# Walking a Two-Helix Minibinder Across a CHRD Domain Surface

An arginine on an exposed loop, followed closely by two prolines, is the most distinctive feature of this site: a positive charge beside stiff, greasy rings. It belongs to a CHRD domain-containing protein from Bosea, and the binder is a 69-residue minibinder that lays two helices across it. No result described here was measured in a laboratory; the structures and the binding outcomes all come from computation.

Target sequence: MAKALTATALLALVQPTSAEQDTGNDETGFLSSLEGRFSGNGTLQNAGGSSRSLKCQFNGDQEGPRLSLDGSCTAAAIFSATIKIDLRHDPKSGRYAGTFRESTGTVANLSGTRQGQRLTLAFNETAESVRPNPPATLTISRQQGEVALTLRGSPPGKGQNLDLSLREN

Starting binder sequence: SSSDKKVIKIWMKYLEAEAKLIVKQIKTAQEFLEKEPNSPKAEIIKKALKQLRDEYQSAMDLYKKLKKL

Computed backbone of the complex, before any changes:
């Protein structure tokens, strides 16, 4: 005479929900919000801590899941650089990939994700880059009337830091 | 460790490349001032030259510190 311990555990086999794209996140809407002409100011802080003021202009051109940002920045009236950012959204993975090219020699691959109005991209220089840079994060944010671009070294406080605040023309 | 040495070497290459770019910018600014000493841009460029020389020195100082590691 022994009462066996009866554990009735109803294990509902709940399959983890698949990664769901947020239907409120319109990738085409986010990319189209970066289309058009933008201009503004910024700063570039080098690794030694000194900084330069920049005046910049950008043109955004969207084609479906792709966006091209083409711009130029000027410092001290005579030093200019062009910047080209090419992005593509992959609807299967929900991720962004692309390239960053800067005319003084930086070439980097971009990869990352969007959350709300903020696109966060790992910035990894390629072998084509003649001016190597420590790993960094590029952030592109869209708010009412403003596009903000930031570049931050990883770990924080290392490498070049860029801050641009651009407004629609 | 070998990972630390790799990070230091990347950093030194970055500083070396920055110093080379700064030298080119200094030469560009000096050439502009030589050709156009009365340009309305001359004062901004003289200020930029001072900043470029300070930036060069800072890059080389950090490079030297890293080389000792």
């Amino acid at each position: 005479m022994a009462k066996a311990l009866t554990a009735t555990a109803l294990l509902a086999l709940v399959q983890p929900t698949s990664a769901e794209q947020d239907t409120g996140n319109d990738e085409t809407g986010f990319l189209s919000s970066l289309e058009g002409r933008f201009s503004g100011n910024g700063t570039l802080q080098n690794a030694g801590g000194s900084s330069r003021s920049l005046k910049c202009q950008f043109n955004g051109d969207q084609e479906g899941p792709r966006l091209s940002l083409d711009g130029s920045c000027t410092a001290a009236a005579i030093f200019s650089a062009t910047i080209k950012i090419d992005l593509r959204h992959d609807p299967k993975s929900g991720r962004y990939a692309g390239t960053f090219r800067e005319s003084t020699g930086t070439v980097a691959n971009l990869s990352g994700t969007r959350q709300g109005q903020r696109l966060t991209l790992a910035f990894n220089e390629t072998a084509e880059s003649v001016r190597p840079n420590p790993p960094a994060t590029l952030t592109i944010s869209r708010q009412q009337g403003e596009v903000a671009l930031t570049l931050r070294g990883s770990p924080p406080g290392k490498g070049q830091n860029l801050d641009l605040s651009l407004r629609e023309n | 460790s070998s990972s630390d040495k790799k990070v230091i070497k990347i950093w030194m290459k970055y500083l070396e490349a920055e110093a080379k770019l700064i030298v080119k910018q200094i030469k560009t600014a000096q050439e502009f001032l030589e050709k156009e000493p009365n340009s309305p841009k001359a004062e901004i460029i003289k200020k930029a030259l001072k900043q470029l020389r300070d930036e060069y020195q800072s890059a080389m100082d950090l490079y030297k510190k890293l080389k000792k590691l």

The arginine is the target's R131, and the prolines are P132 and P134. A second target arginine, R52, lies on a strand near the apolar I78 and F79. In the starting model, binder helix 1 runs along the loops. Its W11 and Y14 rest on P134, E18 forms a salt bridge with R131, and Q25 hydrogen-bonds to R52. Binder helix 2 covers the strands: I45 meets I78, L52 meets F79, and E55 pairs with R52. Each candidate below changes one or two binder residues in the incumbent, the best design so far.

1. The first candidate carries two substitutions, E18Y in helix 1 and L52Y in helix 2. Predicted affinity is essentially unchanged, and the incumbent stays. E18 had held R131 through a salt bridge; Y18 instead touches N46 and hydrogen-bonds to it. L52 had covered F79, and Y52 still does while also reaching R52. One plausible reading is that the new polar and aromatic contacts offset the lost charge pair, though the two effects can't be separated.

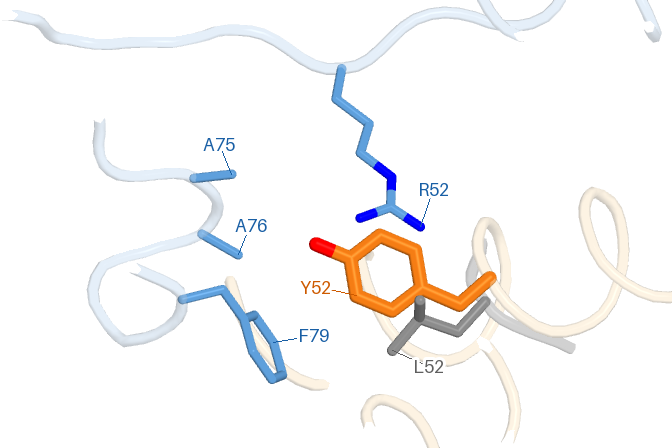
L52Y, with the old side chain in gray, the new one in orange, and target residues R52, A75, A76 and F79 in blue. Only one of the repeated predictions is pictured each time, with dashes for its possible hydrogen bonds; some don't hold up in repeat predictions, and the text doesn't count them.

2. Next comes A17F, in the middle of helix 1, facing the arginine loop. The modelled interface improves, and F17 is carried forward. The small A17 touched only R131, whereas F17 spreads over V130, R131 and P132. Nearby, L21 loses its contact with T104. The likely reason for the gain is size: a broad aromatic ring covers more of this loop than a methyl group can.

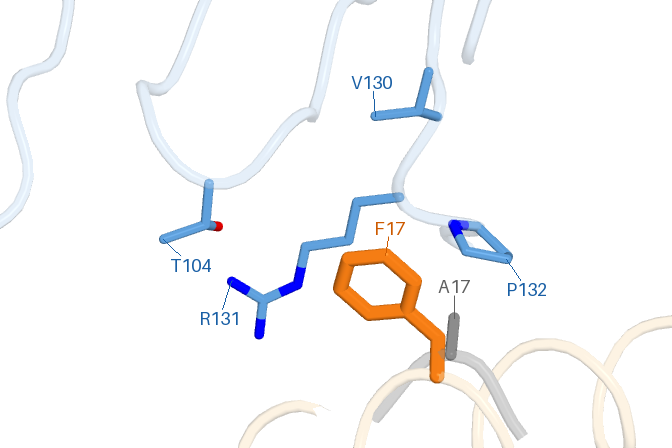
A17F beside target residues T104, V130, R131 and P132.

3. This candidate pairs W11L, near the start of helix 1, with L21W, further along the same helix. It is predicted to bind worse, so both substitutions are dropped. W11 had lain across A47, P134, P155 and G159; L11 keeps none of these and touches K158 instead. W21 does reach T104, which L21 no longer did. The smaller side chain at 11 probably gives up too much surface, but L21W was not tried alone and may share the blame.

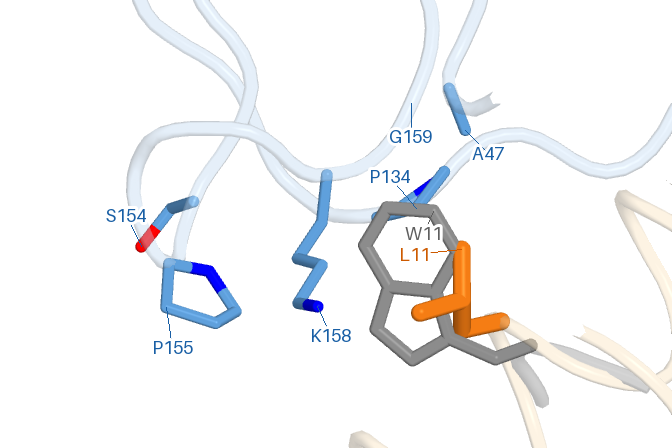
W11L beside target residues A47, P134, S154, P155, K158 and G159.

4. E18Q and F32Y, both in helix 1, are tried together. The result is a large predicted loss, and the incumbent stands. E18 had been paired with R131, while F32, near the helix's end, had no lasting contact with the target. The model doesn't settle on a reliable placement for this candidate, so its new contacts can't be read. Glutamine has no charge to offer R131, which may matter, but the pair leaves the cause open.

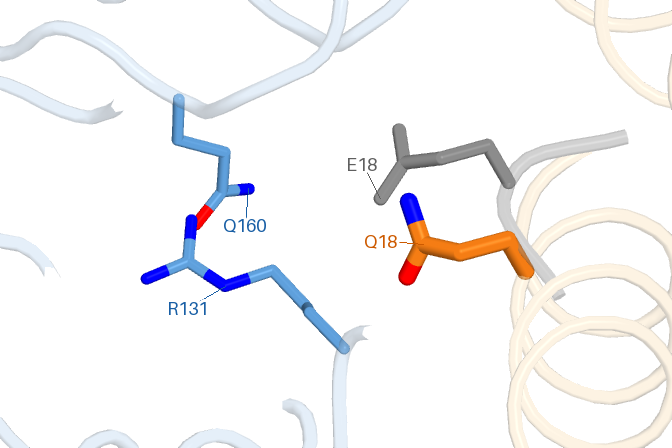
E18Q beside target residues R131 and Q160.

5. L15Q changes a helix 1 residue at the edge of the contact area. Predicted affinity holds level, and L15 is kept. L15 only grazes A47, and Q15 does the same. Elsewhere W11 picks up K158 and E55 gains a hydrogen bond to S50, without a visible benefit. A side chain with so little contact probably has little to lose when it turns polar.

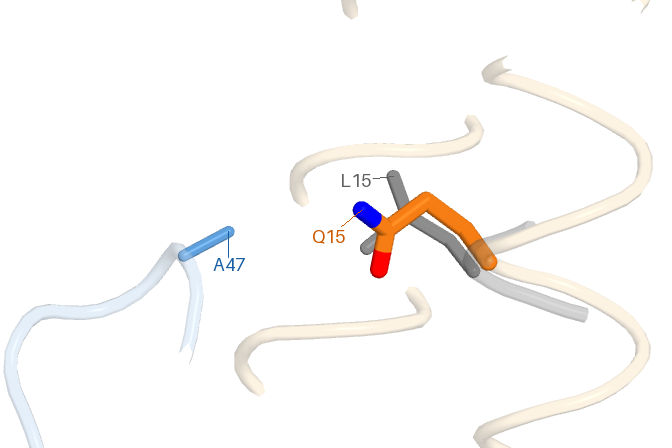
L15Q beside target residue A47.

6. Y14F removes a single hydroxyl group from helix 1, where the binder meets the proline loop. Predicted affinity decreases sharply, and Y14 stays. Y14 had touched A47, P132, P134 and Q160, with a hydrogen bond to Q160. F14 keeps A47 and Q160 and adds R131, but loses both prolines and the hydrogen bond; F17 also lets go of P132. The lost polar group is the likeliest culprit, since the ring itself is still there.

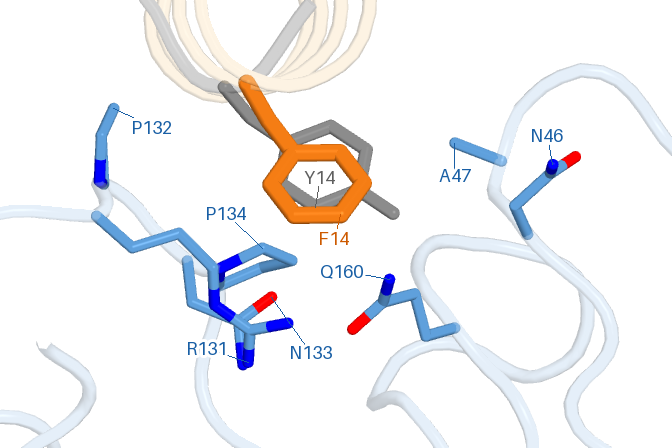
Y14F beside target residues N46, A47, R131, P132, N133, P134 and Q160.

7. Q51A shortens a polar side chain in helix 2, above the strand that holds S50, S51 and R52. The modelled interface deteriorates, and Q51 remains. Its side chain had hydrogen-bonded to the backbone of S51; A51 has no lasting contact with the target. W11 gains P156, which evidently doesn't compensate. The simplest inference is that alanine cannot replace the missing hydrogen bond.

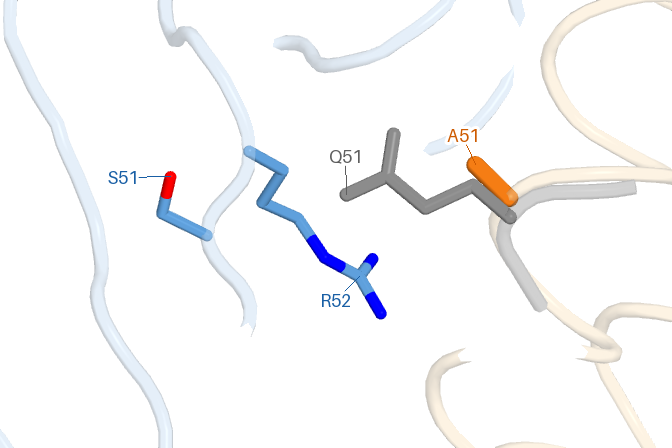
Q51A beside target residues S51 and R52.

8. L15K returns to the edge position in helix 1, this time with a positive charge. It is predicted to bind much worse, and L15 is retained. L15 had only brushed A47, and no dependable position emerges for K15. The target already presents positive side chains nearby, including K158 and R131, so repulsion between like charges is a reasonable guess, though the model cannot confirm it.

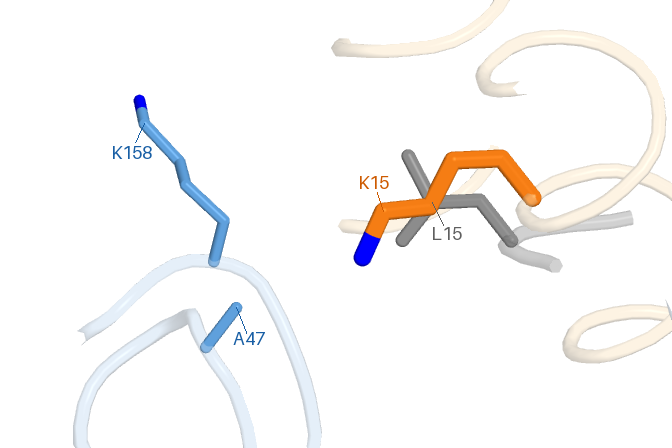
L15K beside target residues A47 and K158.

9. F32Y now appears alone, near the end of helix 1. There is no real change in predicted affinity, and F32 stays. F32 lacks a steady contact in the incumbent, while Y32 rests against I78. That extra contact brings no predicted gain, perhaps because the added hydroxyl finds no polar partner there. The result also makes F32Y, by itself, an unlikely cause of the fourth candidate's large loss.

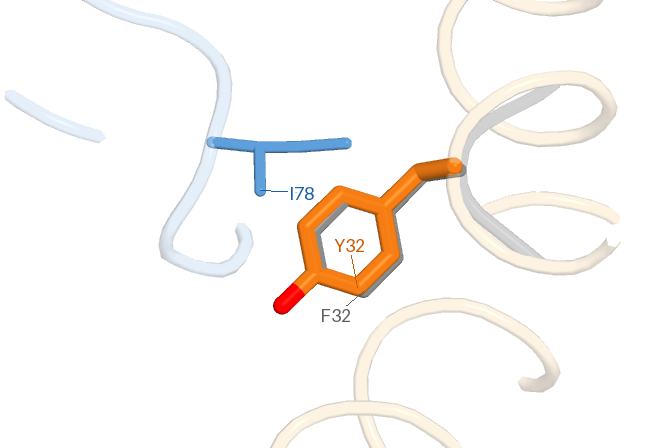
F32Y beside target residue I78.

10. E18W in helix 1 is joined by I44M in helix 2. A large predicted loss follows, and neither is adopted. E18 had bridged to R131 and I44 had covered A76; neither replacement has a position the model is sure of. W18 is bulky and uncharged, so it cannot restore the salt bridge, but the contribution of I44M is unknown.

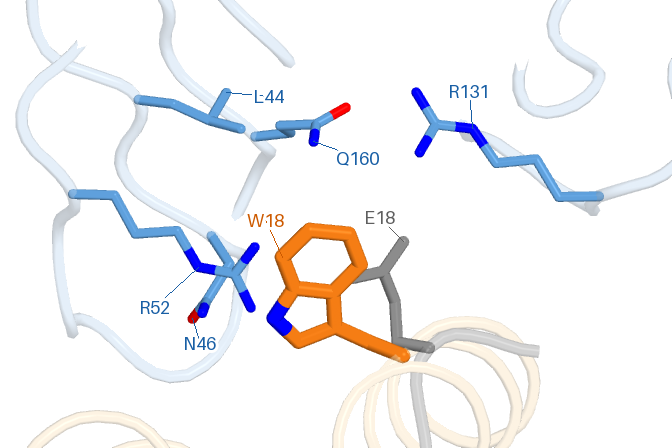
E18W beside target residues L44, N46, R52, R131 and Q160.

11. A48L enlarges a small helix 2 residue that lies close to the target strands. The candidate is predicted to bind worse, and A48 is kept. A48 hardly meets A76, whereas L48 touches A76, I78 and F79. Meanwhile L52 loses its own contact with F79. More contacts at one position thus accompany a poorer prediction, possibly because the larger side chain crowds a neighbor that was already doing the job.

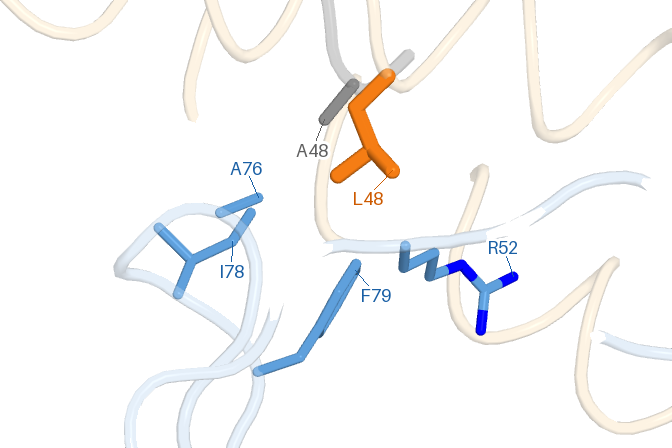
A48L beside target residues R52, A76, I78 and F79.

12. I44T and E55P both fall in helix 2. Predicted affinity drops heavily, and both are rejected. I44 had covered A76, while E55 had touched S50 and R52 and formed a salt bridge with R52. The new side chains cannot be placed with confidence. Proline disrupts helices and carries no charge, so E55P is a likely contributor, but I44T cannot be cleared.

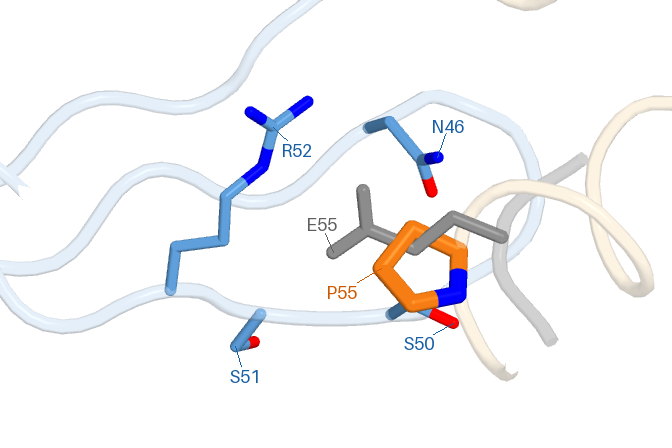
E55P beside target residues N46, S50, S51 and R52.

13. L15I and Q25M, both in helix 1, come next. The modelled interface deteriorates, and the incumbent is unchanged. I15 makes a firmer contact with A47 than L15 did. Q25 had hydrogen-bonded to R52 and touched F79; M25 touches both but forms no hydrogen bond. W11 shifts too, leaving P134 and G159 for K158 and the backbone of A47. Losing a polar partner for R52 may explain the decline, though the two substitutions are not separated.

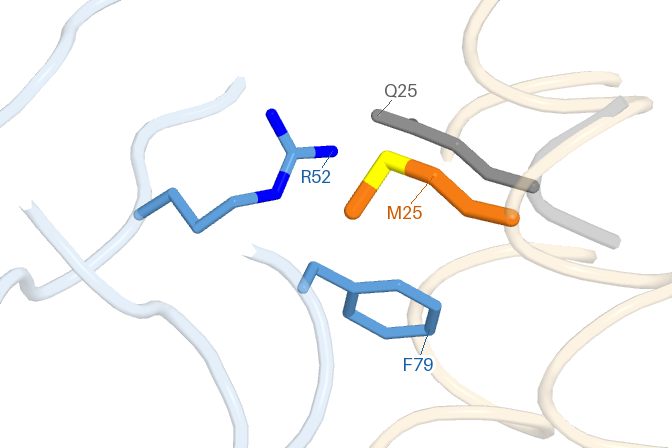
Q25M beside target residues R52 and F79.

14. E18R reverses the charge facing R131 from helix 1. Predicted binding suffers badly, and E18 stays. The salt bridge disappears, and the model offers no trustworthy placement for R18. Here the substitution stands alone, and the inference is direct: two positive charges repel where opposite charges had attracted.

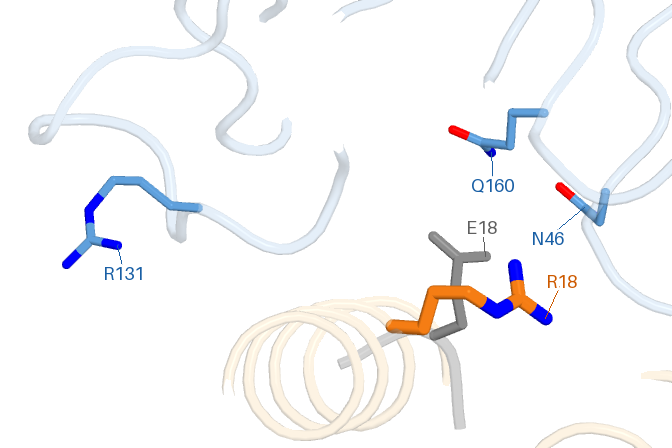
E18R beside target residues N46, R131 and Q160.

15. E55L replaces a charged helix 2 residue with a greasy one. The predicted loss is large, and E55 is kept. E55 had paired with R52 and touched S50. L55 touches N46 and S50, and its backbone hydrogen-bonds to N46; S58 also gains hydrogen bonds to N46 and S50. Q51, however, loses its bond to the backbone of S51. The new contacts do not make up the difference, probably because R52 is left without its negative partner.

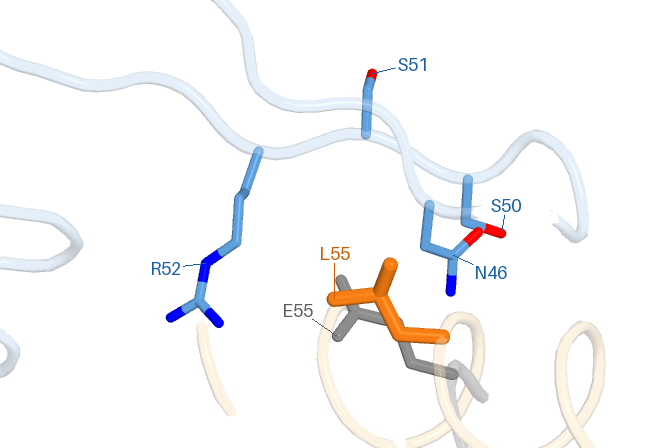
E55L beside target residues N46, S50, S51 and R52.

16. K13F puts an aromatic ring near the start of helix 1, next to the proline loop. The candidate is predicted to bind worse, and K13 remains. Both K13 and F13 rest on P132, so the direct contact doesn't explain the result. Around it, W11 leaves P134 and G159 for K158 and the backbone of A47, L15 gains A47, and Y14 loses Q160. Whether this rearrangement causes the decline is unclear.

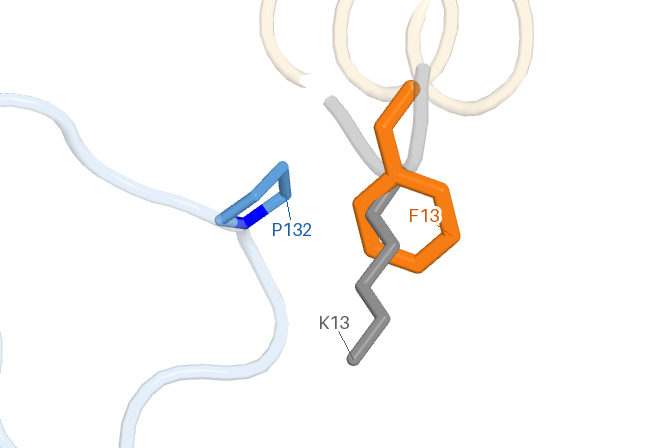
K13F beside target residue P132.

17. I10M in helix 1 and I45V in helix 2 are introduced together. Predicted affinity increases, and both are carried forward. I10 had no lasting contact, while M10 reaches P134. V45 keeps I45's contact with I78. Q51 and E55 each gain a hydrogen bond to S50. Methionine's longer apolar side chain suits a proline surface, which may help, but the gain belongs to the pair.

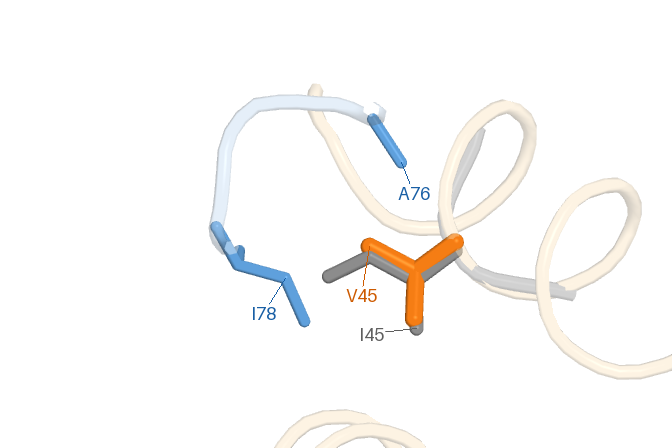
I45V beside target residues A76 and I78.

18. F17W and E18A alter neighboring helix 1 residues. A large predicted loss results, and both are discarded. F17 had covered V130, R131 and P132; W17 keeps the last two but not V130. E18 had bridged to R131, and A18 has no steady contact. The missing charge is a plausible cause, yet the wider ring at 17 could also contribute.

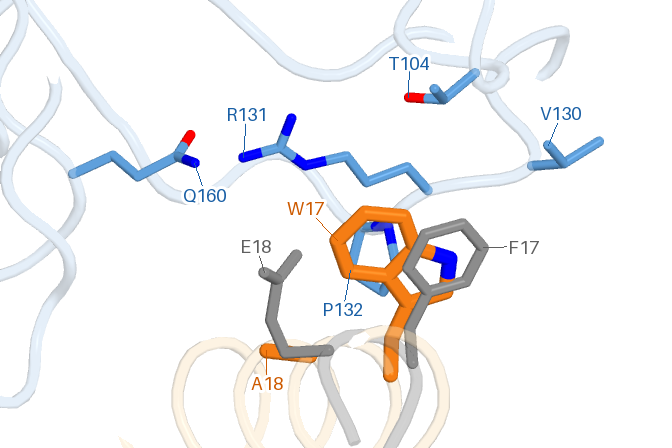
F17W and E18A beside target residues T104, V130, R131, P132 and Q160.

19. Y14Q swaps the helix 1 tyrosine for a smaller polar residue. The modelled interface improves, and Q14 is carried forward. Y14 had touched A47, P132, P134 and Q160; Q14 keeps only A47 and P132. M10 adds P132 and N133, while W11 gives up P134 and G159 and hydrogen-bonds to the backbone of A47. E18 loses its salt bridge with R131. Glutamine, unlike phenylalanine, keeps a polar group here, which may be why it is tolerated, but the contacts don't fully explain a gain.

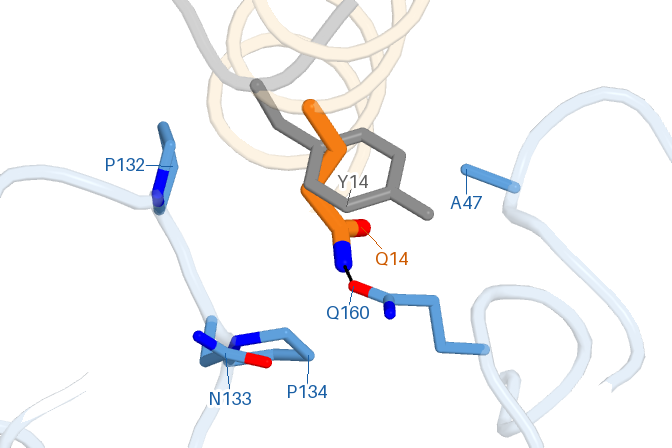
Y14Q beside target residues A47, P132, N133, P134 and Q160.

The last incumbent is therefore the overall best. It combines A17F, I10M, I45V and Y14Q, and its predicted affinity is far above that of the starting design.

Final binder sequence: SSSDKKVIKMWMKQLEFEAKLIVKQIKTAQEFLEKEPNSPKAEIVKKALKQLRDEYQSAMDLYKKLKKL

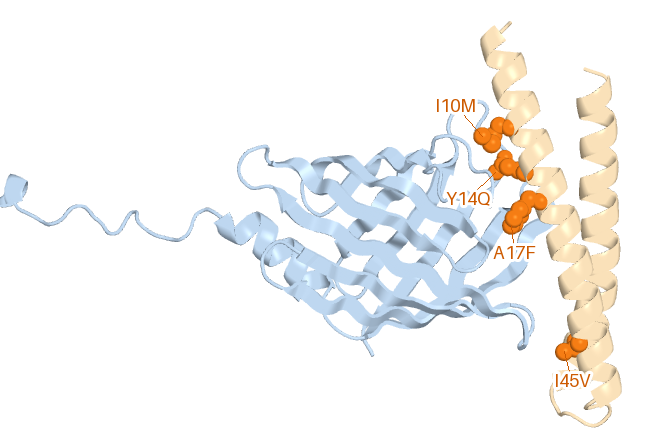
The whole final complex, with the target in pale blue, the binder in pale orange, and the side chains that differ from the start as orange spheres.

What does this target want from a binder? On the loop side, the predictions favor broad apolar cover over V130, R131 and P132, which phenylalanine at 17 supplies. Tryptophan there came only with E18A, so its own effect is unknown. Methionine at 10 covers P132, N133 and P134 in the final model, though it arrived together with I45V. Tryptophan at 11 looks worth keeping, with the caution that leucine was tested only alongside L21W. Position 14 appears to need a polar group: glutamine is favored over tyrosine, and phenylalanine is strongly disfavored.

Position 18 favors glutamate over arginine. Its role shifts, however: in the final model it hydrogen-bonds to the backbone of A47 and G48 rather than bridging to R131. Tyrosine held level in the starting design, alongside L52Y, so a negative charge is not proven essential. At position 15, leucine or glutamine serves and lysine should be avoided.

On the strand side, R52 wants a negative partner, and glutamate at 55 fills that role; leucine fares much worse there. Glutamine at 51 earns its place by bonding to the backbone of S51, and glutamine at 25 probably helps through R52. Modest apolar residues at 44, 45 and 52 cover A76, I78 and F79, while position 48 should stay small. Above all, the predictions warn against adding positive charge near R131 and K158, and against counting contacts as if each one were a gain.